A nanobody variant series against a plant ADF-H domain

The target was an ADF-H domain-containing protein from Pentapetalae, a large group of flowering plants; the chain shown may be one domain of it. ADF-H domains are best known as actin-binding folds. The binder was a nanobody, a single antibody domain that meets its target mainly through three loops, CDR1, CDR2 and CDR3. Both chains are numbered sequentially from their first residue.

Target sequence: MDVADQSRTTFHELQRKKTHRYVVFKIDEAKKEVVVEKTGNPAGRYDDFLASLPDNDCRYAVYDFDFVTSENCQKSKIFFVVW

Starting binder sequence: QVQLVESGGGPVEAGGSLRLSCAASGRTSGIVGFAWFRQAPGKEREFLSVLHWILGFPSIADSVKGRFTMSRDPAKITVYLQMNGLKPEDTAVYYCAATEPKSRGYIIDENADYDWGQGTQVTVSS

Structure prediction before any mutation:
Amino acid sequence: MDVADQSRTTFHELQRKKTHRYVVFKIDEAKKEVVVEKTGNPAGRYDDFLASLPDNDCRYAVYDFDFVTSENCQKSKIFFVVW
Amino acid sequence: QVQLVESGGGPVEAGGSLRLSCAASGRTSGIVGFAWFRQAPGKEREFLSVLHWILGFPSIADSVKGRFTMSRDPAKITVYLQMNGLKPEDTAVYYCAATEPKSRGYIIDENADYDWGQGTQVTVSS
Repeated sequence: MDVADQSRTTFHELQRKKTHRYVVFKIDEAKKEVVVEKTGNPAGRYDDFLASLPDNDCRYAVYDFDFVTSENCQKSKIFFVVW
Repeated sequence: QVQLVESGGGPVEAGGSLRLSCAASGRTSGIVGFAWFRQAPGKEREFLSVLHWILGFPSIADSVKGRFTMSRDPAKITVYLQMNGLKPEDTAVYYCAATEPKSRGYIIDENADYDWGQGTQVTVSS
């Protein structure tokens, strides 16, 4: 199972440039590749992400969770999700 | 049952580098994530990194970001921890861990339900 170049690039955009709140990936069965299905804008919330996932199908996703520490520092944590 | 075997630990001088390996064998088809942890004497186990096995994307803990990196070799069902700029405070037993999904919406992070390796000792001298 390969990972498409766009999938790698899109993950790095989320991780380093913070241009996406989440990225949803799926398996392209014909090519045997992990491909990007969709992305969520940075203003999105976790509930929006969950609502975007199919009820009767599997997906992989990454989600960039923003939070503020008790010291008032902004931080983020990337969650790897298996749907 | 999955078996995890760590290797590559040992003594190293401060400022040096090591690459740890963790090879998985046995029942491996369900693994979706690998992680590295460490435990220094008298301290709690510390999360270092996690890798999404299907996507191949790693995430590194802030405490070691910039010095440690995680990668994989899917053909060997093996993950690596590259450790650079080692300090005496990095002395610990380093553990490899693997997880399978337990639910829909399973999160692969430091709190996942892991199977553990036996650990490999890293000792950094000043």

The site on the target combined greasy and charged surface. Its strands offered Phe25, Val34, Tyr60, Val62, Phe79, Phe80, Val82 and Trp83, with Lys75 and Lys77 among them. Helical residues Arg8, Phe11 and Gln15 lay at one side, and the loop residues Pro54, Asp55 and Asp57 at another. Structures and binding effects alike were computed, the effects being predicted from modelled interfaces; nothing was measured. The starting binder had no reliably modelled placement on the target, so its contacts could not be stated. Each variant was compared with the incumbent, the best design so far.

1. Record for p.Leu55Glu + p.Phe57Ile + p.Gly105Phe. Predicted outcome: loss of affinity, and the starting design remained the incumbent. The first two changes lay in CDR2 and the third in CDR3. Neither design had a dependable pose, so no contact could be compared. One possible reason is that Glu55 put a charge where a greasy side chain had been, but the three changes were not separated.

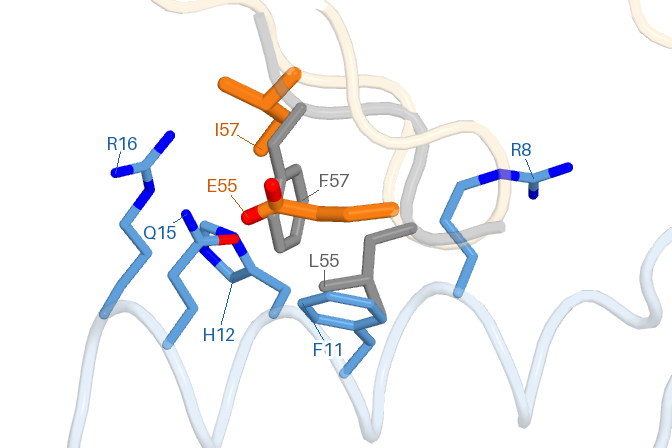
Close-up of p.Leu55Glu and p.Phe57Ile near target residues Arg8, Phe11 and Gln15, with the old side chains gray, the new ones orange and the target's residues blue. These views use one predicted model apiece and draw its polar contacts as dashes; some don't hold up in repeat predictions, and the text doesn't count them.

2. Taken by itself, the p.Val32Ala + p.Ile54Val + p.Ser103Lys variant was predicted to bind about as tightly as the incumbent, which stayed in place. The changes fell in CDR1, CDR2 and CDR3 respectively. Two trimmed a greasy side chain slightly, and the third introduced a positive charge. With no trustworthy contacts on either side, the result showed only that the set was tolerated together.

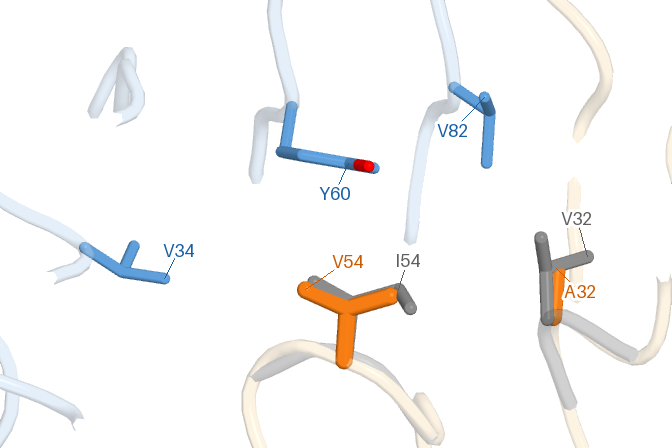
Close-up of p.Ile54Val and p.Val32Ala near target residues Val34, Tyr60 and Val82.

3. The p.Phe57Leu + p.Ile108Ser pair was best thought of as a predicted neutral edit for binding, and the incumbent was kept. Leu57, in CDR2, stayed greasy but lost the aromatic ring; Ser108, in CDR3, replaced a bulky apolar side chain with a small polar one. The interface was still not confidently modelled, so the contacts could not say whether either change mattered or whether two effects cancelled.

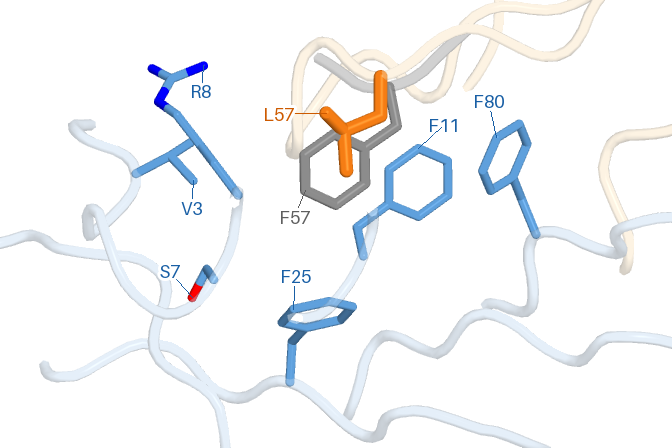
Close-up of p.Phe57Leu near target residues Arg8, Phe11, Phe25 and Phe80.

4. After p.Ile107Gln, the binder was predicted to bind much as before, and the incumbent was unchanged. This single change in CDR3 exchanged a greasy side chain for a polar one of similar length. Such a swap would normally be costly in a well-packed apolar contact, but no reliable contact was available for residue 107 before or after.

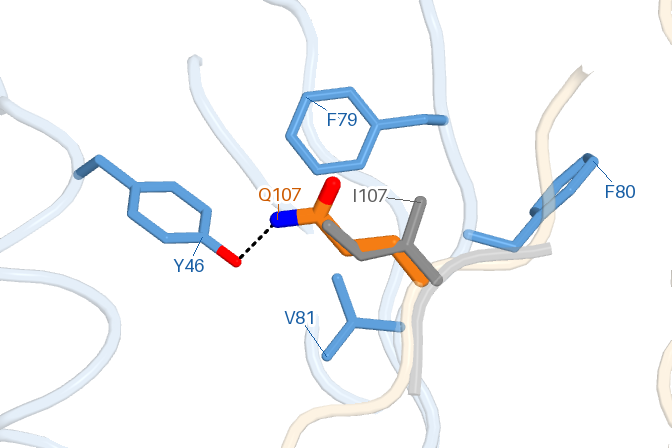
Close-up of p.Ile107Gln near target residues Tyr46, Phe79, Phe80 and Val81.

5. Here is what p.Asn111Asp did to this binder by prediction: it kept affinity about the same, so the incumbent stood. The change, late in CDR3, added a negative charge with almost no change in size. No dependable contact was modelled for either residue, and the charge had no visible partner to explain a gain or a loss.

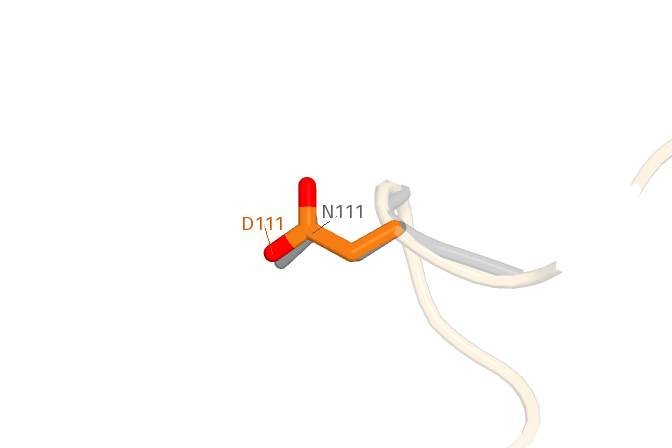
Close-up of p.Asn111Asp, with no target residue close enough to be drawn.

6. Record for p.Ile54Val + p.Ile108Arg + p.Asp109Asn. Predicted outcome: loss of affinity, with the incumbent retained. Residue 54 lay in CDR2, and 108 and 109 were neighbors in CDR3. No trustworthy contacts were available. Val54 had already appeared in a tolerated set, which turned suspicion toward the CDR3 pair. Adding a positive charge and removing a negative one may have suited a lysine-bearing site poorly, though the two were not tested apart.

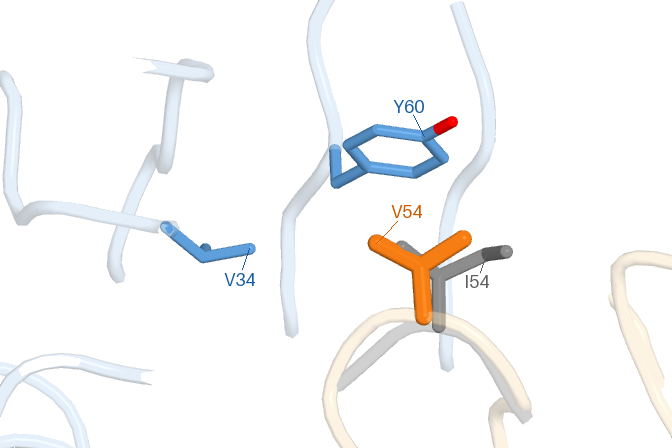
Close-up of p.Ile54Val near target residues Val34 and Tyr60.

7. Taken alone, the p.Ile54Met variant was predicted to bind about as tightly as the incumbent, which was not replaced. Methionine kept this CDR2 position greasy while making the side chain longer and more flexible. The pose remained too uncertain for contacts to be read, but the result agreed with a position that accepts more than one apolar side chain.

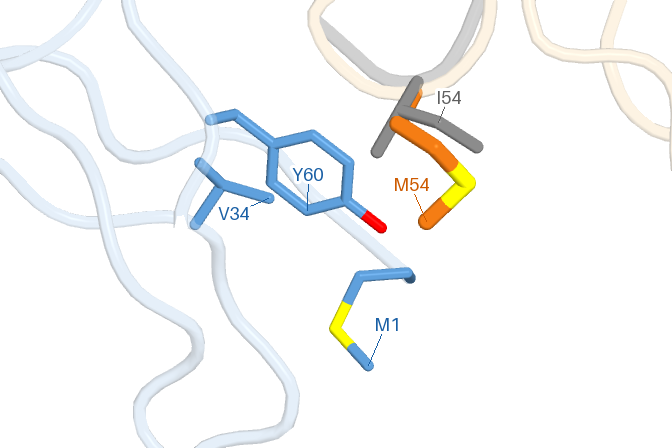
Close-up of p.Ile54Met near target residues Met1, Val34 and Tyr60.

8. The p.His52Phe + p.Ile107Val pair was best thought of as a large predicted upgrade to binding, and it became the incumbent. With it came a confidently modelled interface. Phe52, in CDR2, lay against the target's Tyr60, Val62, Phe80 and Val82, while Val107, in CDR3, rested on Phe79. The likely reason is that a greasy aromatic ring suited this apolar strand surface better than the more polar histidine. The starting contacts were unknown, however, and the share owed to Val107 was not isolated.

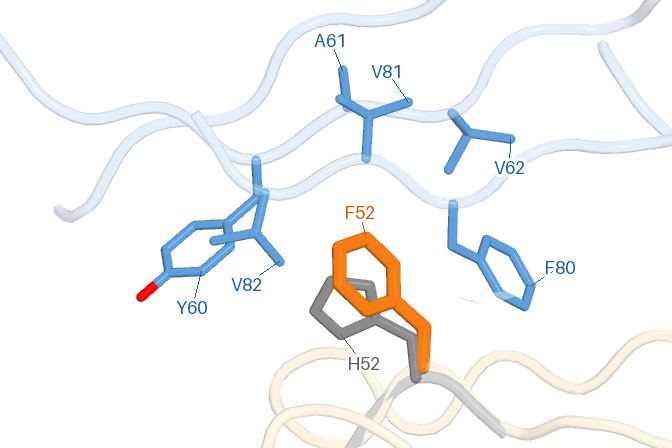
Close-up of p.His52Phe near target residues Tyr60, Val62, Phe80 and Val82.

9. After p.Phe52Gly + p.Leu55Ile + p.Phe57Trp, the binder was predicted to bind far more loosely, and the incumbent was kept. All three changes lay in CDR2. Phe52 had covered Tyr60, Val62, Phe80 and Val82; Gly52 left only a slight touch on Phe80. Ile55 kept Phe25 but lost Val3 and Val34. Trp57 gained Val3 and Ser7, held Arg8, Phe11 and Phe25, and lost Phe80. Glycine has no side chain with which to cover the strands, a probable contributor, though the changes came together.

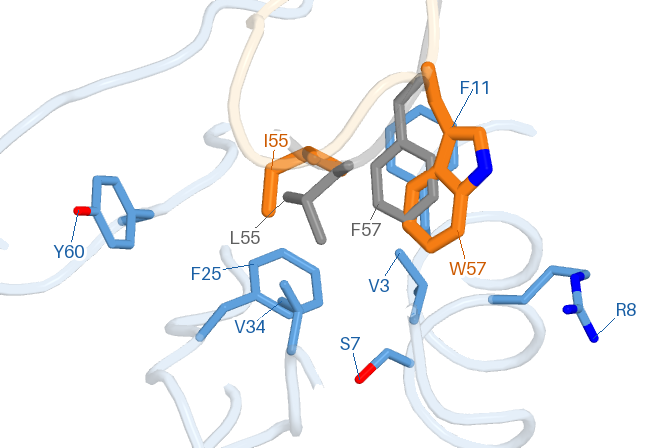
Close-up of p.Phe57Trp and p.Leu55Ile near target residues Val3, Arg8, Phe11, Phe25 and Val34.

10. Here is what p.Val32Glu did to this binder by prediction: it raised affinity, and the variant became the incumbent. In CDR1, Val32 had packed against the target's Val82, and Glu32 did the same. The change exchanged a small greasy side chain for a longer, charged one, yet no new polar partner appeared on the target. The contacts therefore did not explain the gain, although this single change did isolate it.

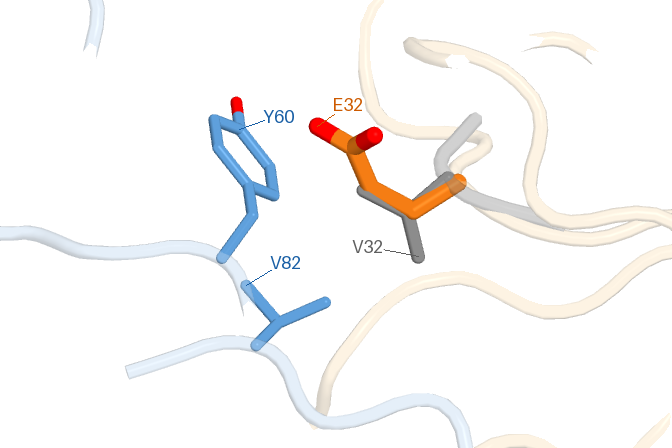
Close-up of p.Val32Glu near target residues Tyr60 and Val82.

11. Record for p.Leu51Asn + p.Pro101Leu + p.Glu110Met. Predicted outcome: a large loss of affinity, and the incumbent stayed. In the incumbent, Leu51 of CDR2 made a slight contact with Phe80, Pro101 of CDR3 packed against Val82, and Glu110 of CDR3 formed a salt bridge with Lys77. The variant had no dependable pose, so the fate of these contacts could not be followed. Uncharged Met110 could not have kept the salt bridge, which may be part of the reason.

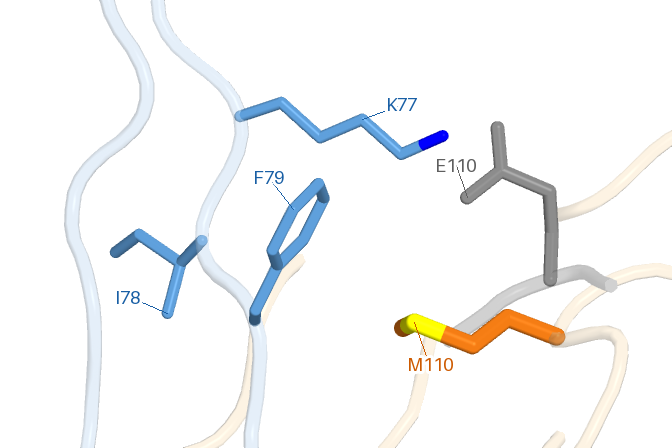
Close-up of p.Glu110Met, laid onto the earlier design's pose, near target residues Lys77, Ile78 and Phe79.

12. Taken as a set, the p.Leu51Ile + p.Gly105Phe + p.Tyr106Asn variant was predicted to bind far less tightly than the incumbent, which was retained. Ile51, in CDR2, kept its slight touch on Phe80. In CDR3, Gly105 had shared a backbone hydrogen bond with Val82; Phe105 lost it but packed against Leu50, Val81 and Trp83. Asn106 kept the backbone bond to Val82 that Tyr106 had made. Elsewhere, Ile54 reached Val34, the Arg104 side chain bonded to the backbones of Pro54 and Asp57, and Phe57 lost Val3. With more contacts gained than lost, the list did not explain so large a fall.

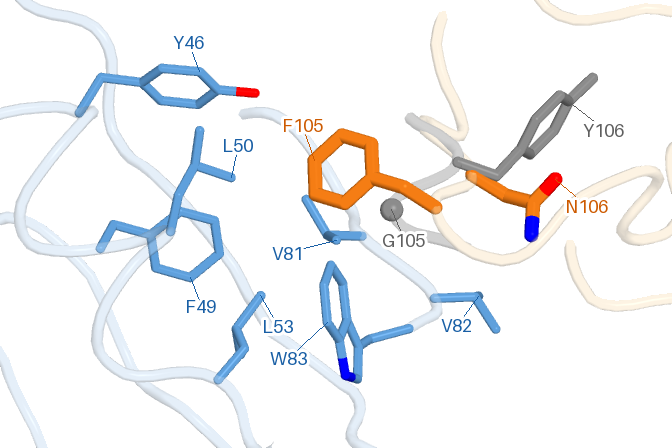
Close-up of p.Gly105Phe and p.Tyr106Asn near target residues Leu50, Val81, Val82 and Trp83.

13. The single change p.Asp109Glu was best thought of as a predicted upgrade to binding, and it became the incumbent. In CDR3, Asp109 had packed against Lys77 and formed a salt bridge with it. Glu109 lay against Phe79 instead, and the salt bridge was gone. The longer side chain may have had better reach over Phe79, but losing an ion pair would not ordinarily help, so the contacts explained the gain only in part.

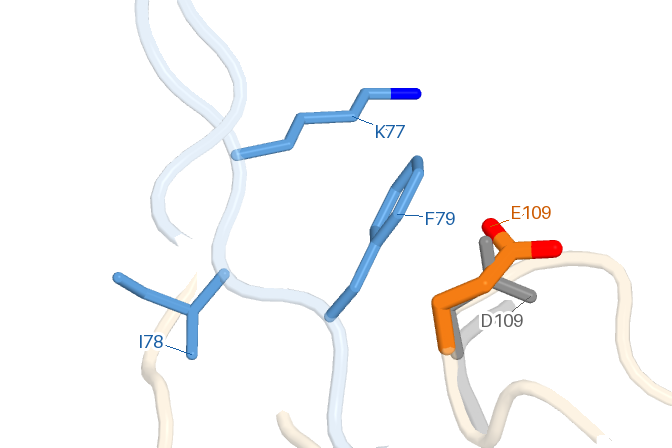
Close-up of p.Asp109Glu near target residues Lys77, Ile78 and Phe79.

14. After p.Phe57Tyr + p.Arg104His + p.Ile108Val, the binder was predicted to bind far more loosely, and the incumbent was kept. In CDR2, Phe57 had packed against Val3, Ser7, Arg8, Phe11, Phe25 and Phe80; Tyr57 kept only Arg8 and Phe11 and added a hydrogen bond to Arg8. In CDR3, Arg104 had bonded to the backbone of Asp55 and covered Trp83, whereas His104 held no steady contact. Val108 preserved both the backbone bond and the packing with Phe80. Tyr106 gained packing on Val82, while Pro101 lost its packing there and Gly105 its backbone bond. The shorter histidine probably could not replace arginine's reach, but the loss at Tyr57 was not separated from it.

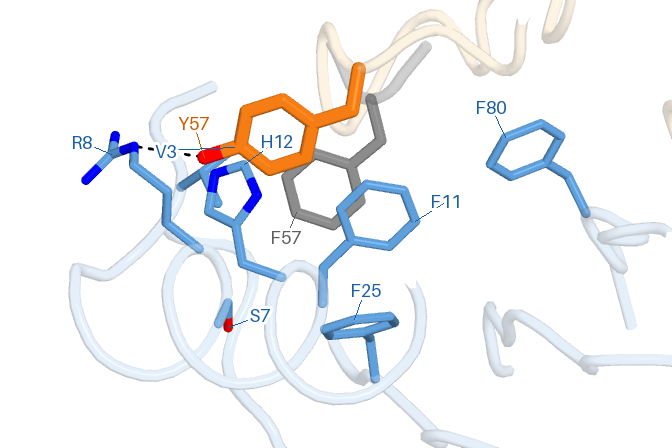
Close-up of p.Phe57Tyr near target residues Val3, Arg8, Phe11, Phe25 and Phe80.

15. Here is what p.Val50Thr + p.Pro58Thr + p.Gly105Leu did to this binder by prediction: it raised affinity, and the variant became the incumbent. Thr50, in CDR2, still packed against Phe80, and Thr58, also in CDR2, still used its backbone to bond to Gln15. In CDR3, Leu105 gave up the backbone bond that Gly105 had made to Val82 and packed against Leu50 and Trp83. Arg104 gained a side-chain bond to the backbone of Asp57, while Phe57 lost Val3 and Ser7. The new greasy cover from Leu105 is a plausible source of the gain, though no variant isolated it.

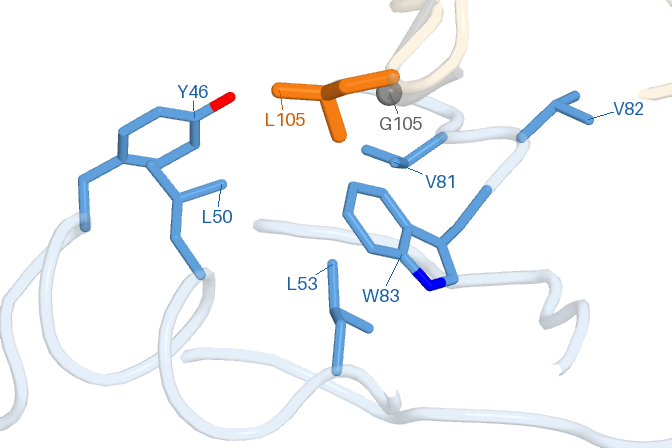
Close-up of p.Gly105Leu near target residues Leu50, Val82 and Trp83.

16. Record for p.Phe57Ala + p.Thr58Ile + p.Ile108Asn. Predicted outcome: a large loss of affinity, and the incumbent stood. Ala57 kept Phe11 and Phe80 but lost Arg8 and Phe25. Ile58 preserved the backbone bond to Gln15. In CDR3, Ile108 had paired with Phe80 through its backbone and packed against it; Asn108 did neither, making only slight contact with Lys77 and Ile78. Leu55 also lost Val3, Ser59 lost Phe80, and Tyr106 lost its backbone bond to Val82. Replacing two bulky greasy side chains with a small one and a polar one probably weakened the packing, but their shares were not separated.

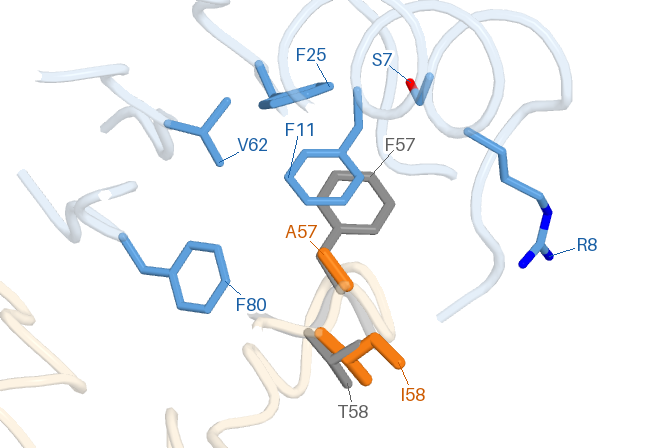
Close-up of p.Phe57Ala and p.Thr58Ile near target residues Arg8, Phe11, Phe25 and Phe80.

The best design overall was the variant from paragraph 15, predicted to bind far more tightly than the starting binder. It carried p.Val32Glu, p.Val50Thr, p.His52Phe, p.Pro58Thr, p.Gly105Leu, p.Ile107Val and p.Asp109Glu.

Final binder sequence: QVQLVESGGGPVEAGGSLRLSCAASGRTSGIEGFAWFRQAPGKEREFLSTLFWILGFTSIADSVKGRFTMSRDPAKITVYLQMNGLKPEDTAVYYCAATEPKSRLYVIEENADYDWGQGTQVTVSS

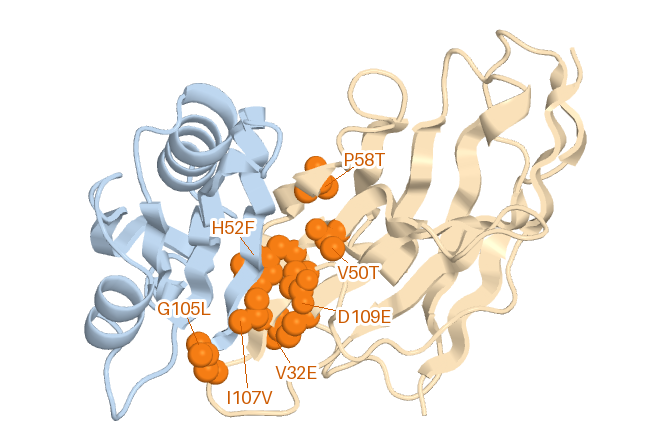
The whole final complex, with the target pale blue, the binder pale orange and the side chains that differ from the start shown as orange spheres.

What this target wants from a binder, as far as the predictions favor anything, is a greasy CDR2 and CDR3 surface held in register by a few polar contacts. At position 52, they favored phenylalanine over the target's Tyr60, Val62, Phe80 and Val82; glycine there belonged to a far weaker set. At 57, phenylalanine bridged Arg8, Phe11, Phe25 and Phe80. Tryptophan, tyrosine and alanine all appeared in much weaker combinations, while leucine was tolerated only before the pose was reliable. Leu55 added cover over Val3, Phe25 and Val34, and its glutamate and isoleucine replacements came in losing sets.

In CDR3, leucine at 105 suited Leu50 and Trp83, whereas the bulkier phenylalanine appeared only in losing sets. Ile108 served Phe80 through both backbone and side chain. Valine kept those contacts, but asparagine did not. Arg104 was worth keeping for its side-chain bonds to the backbones of Pro54, Asp55 and Asp57 and its cover over Trp83. Glutamate was favored at 32 and 109 by single changes, though the contacts only partly accounted for 109 and did not account for 32. Asp62, in the framework, paired with Lys75 and was never varied.

The predictions advise against stripping side chains from the greasy center, placing polar groups against Phe80, or shortening Arg104. Most of these warnings come from combined changes, so single changes would be the clearest next test.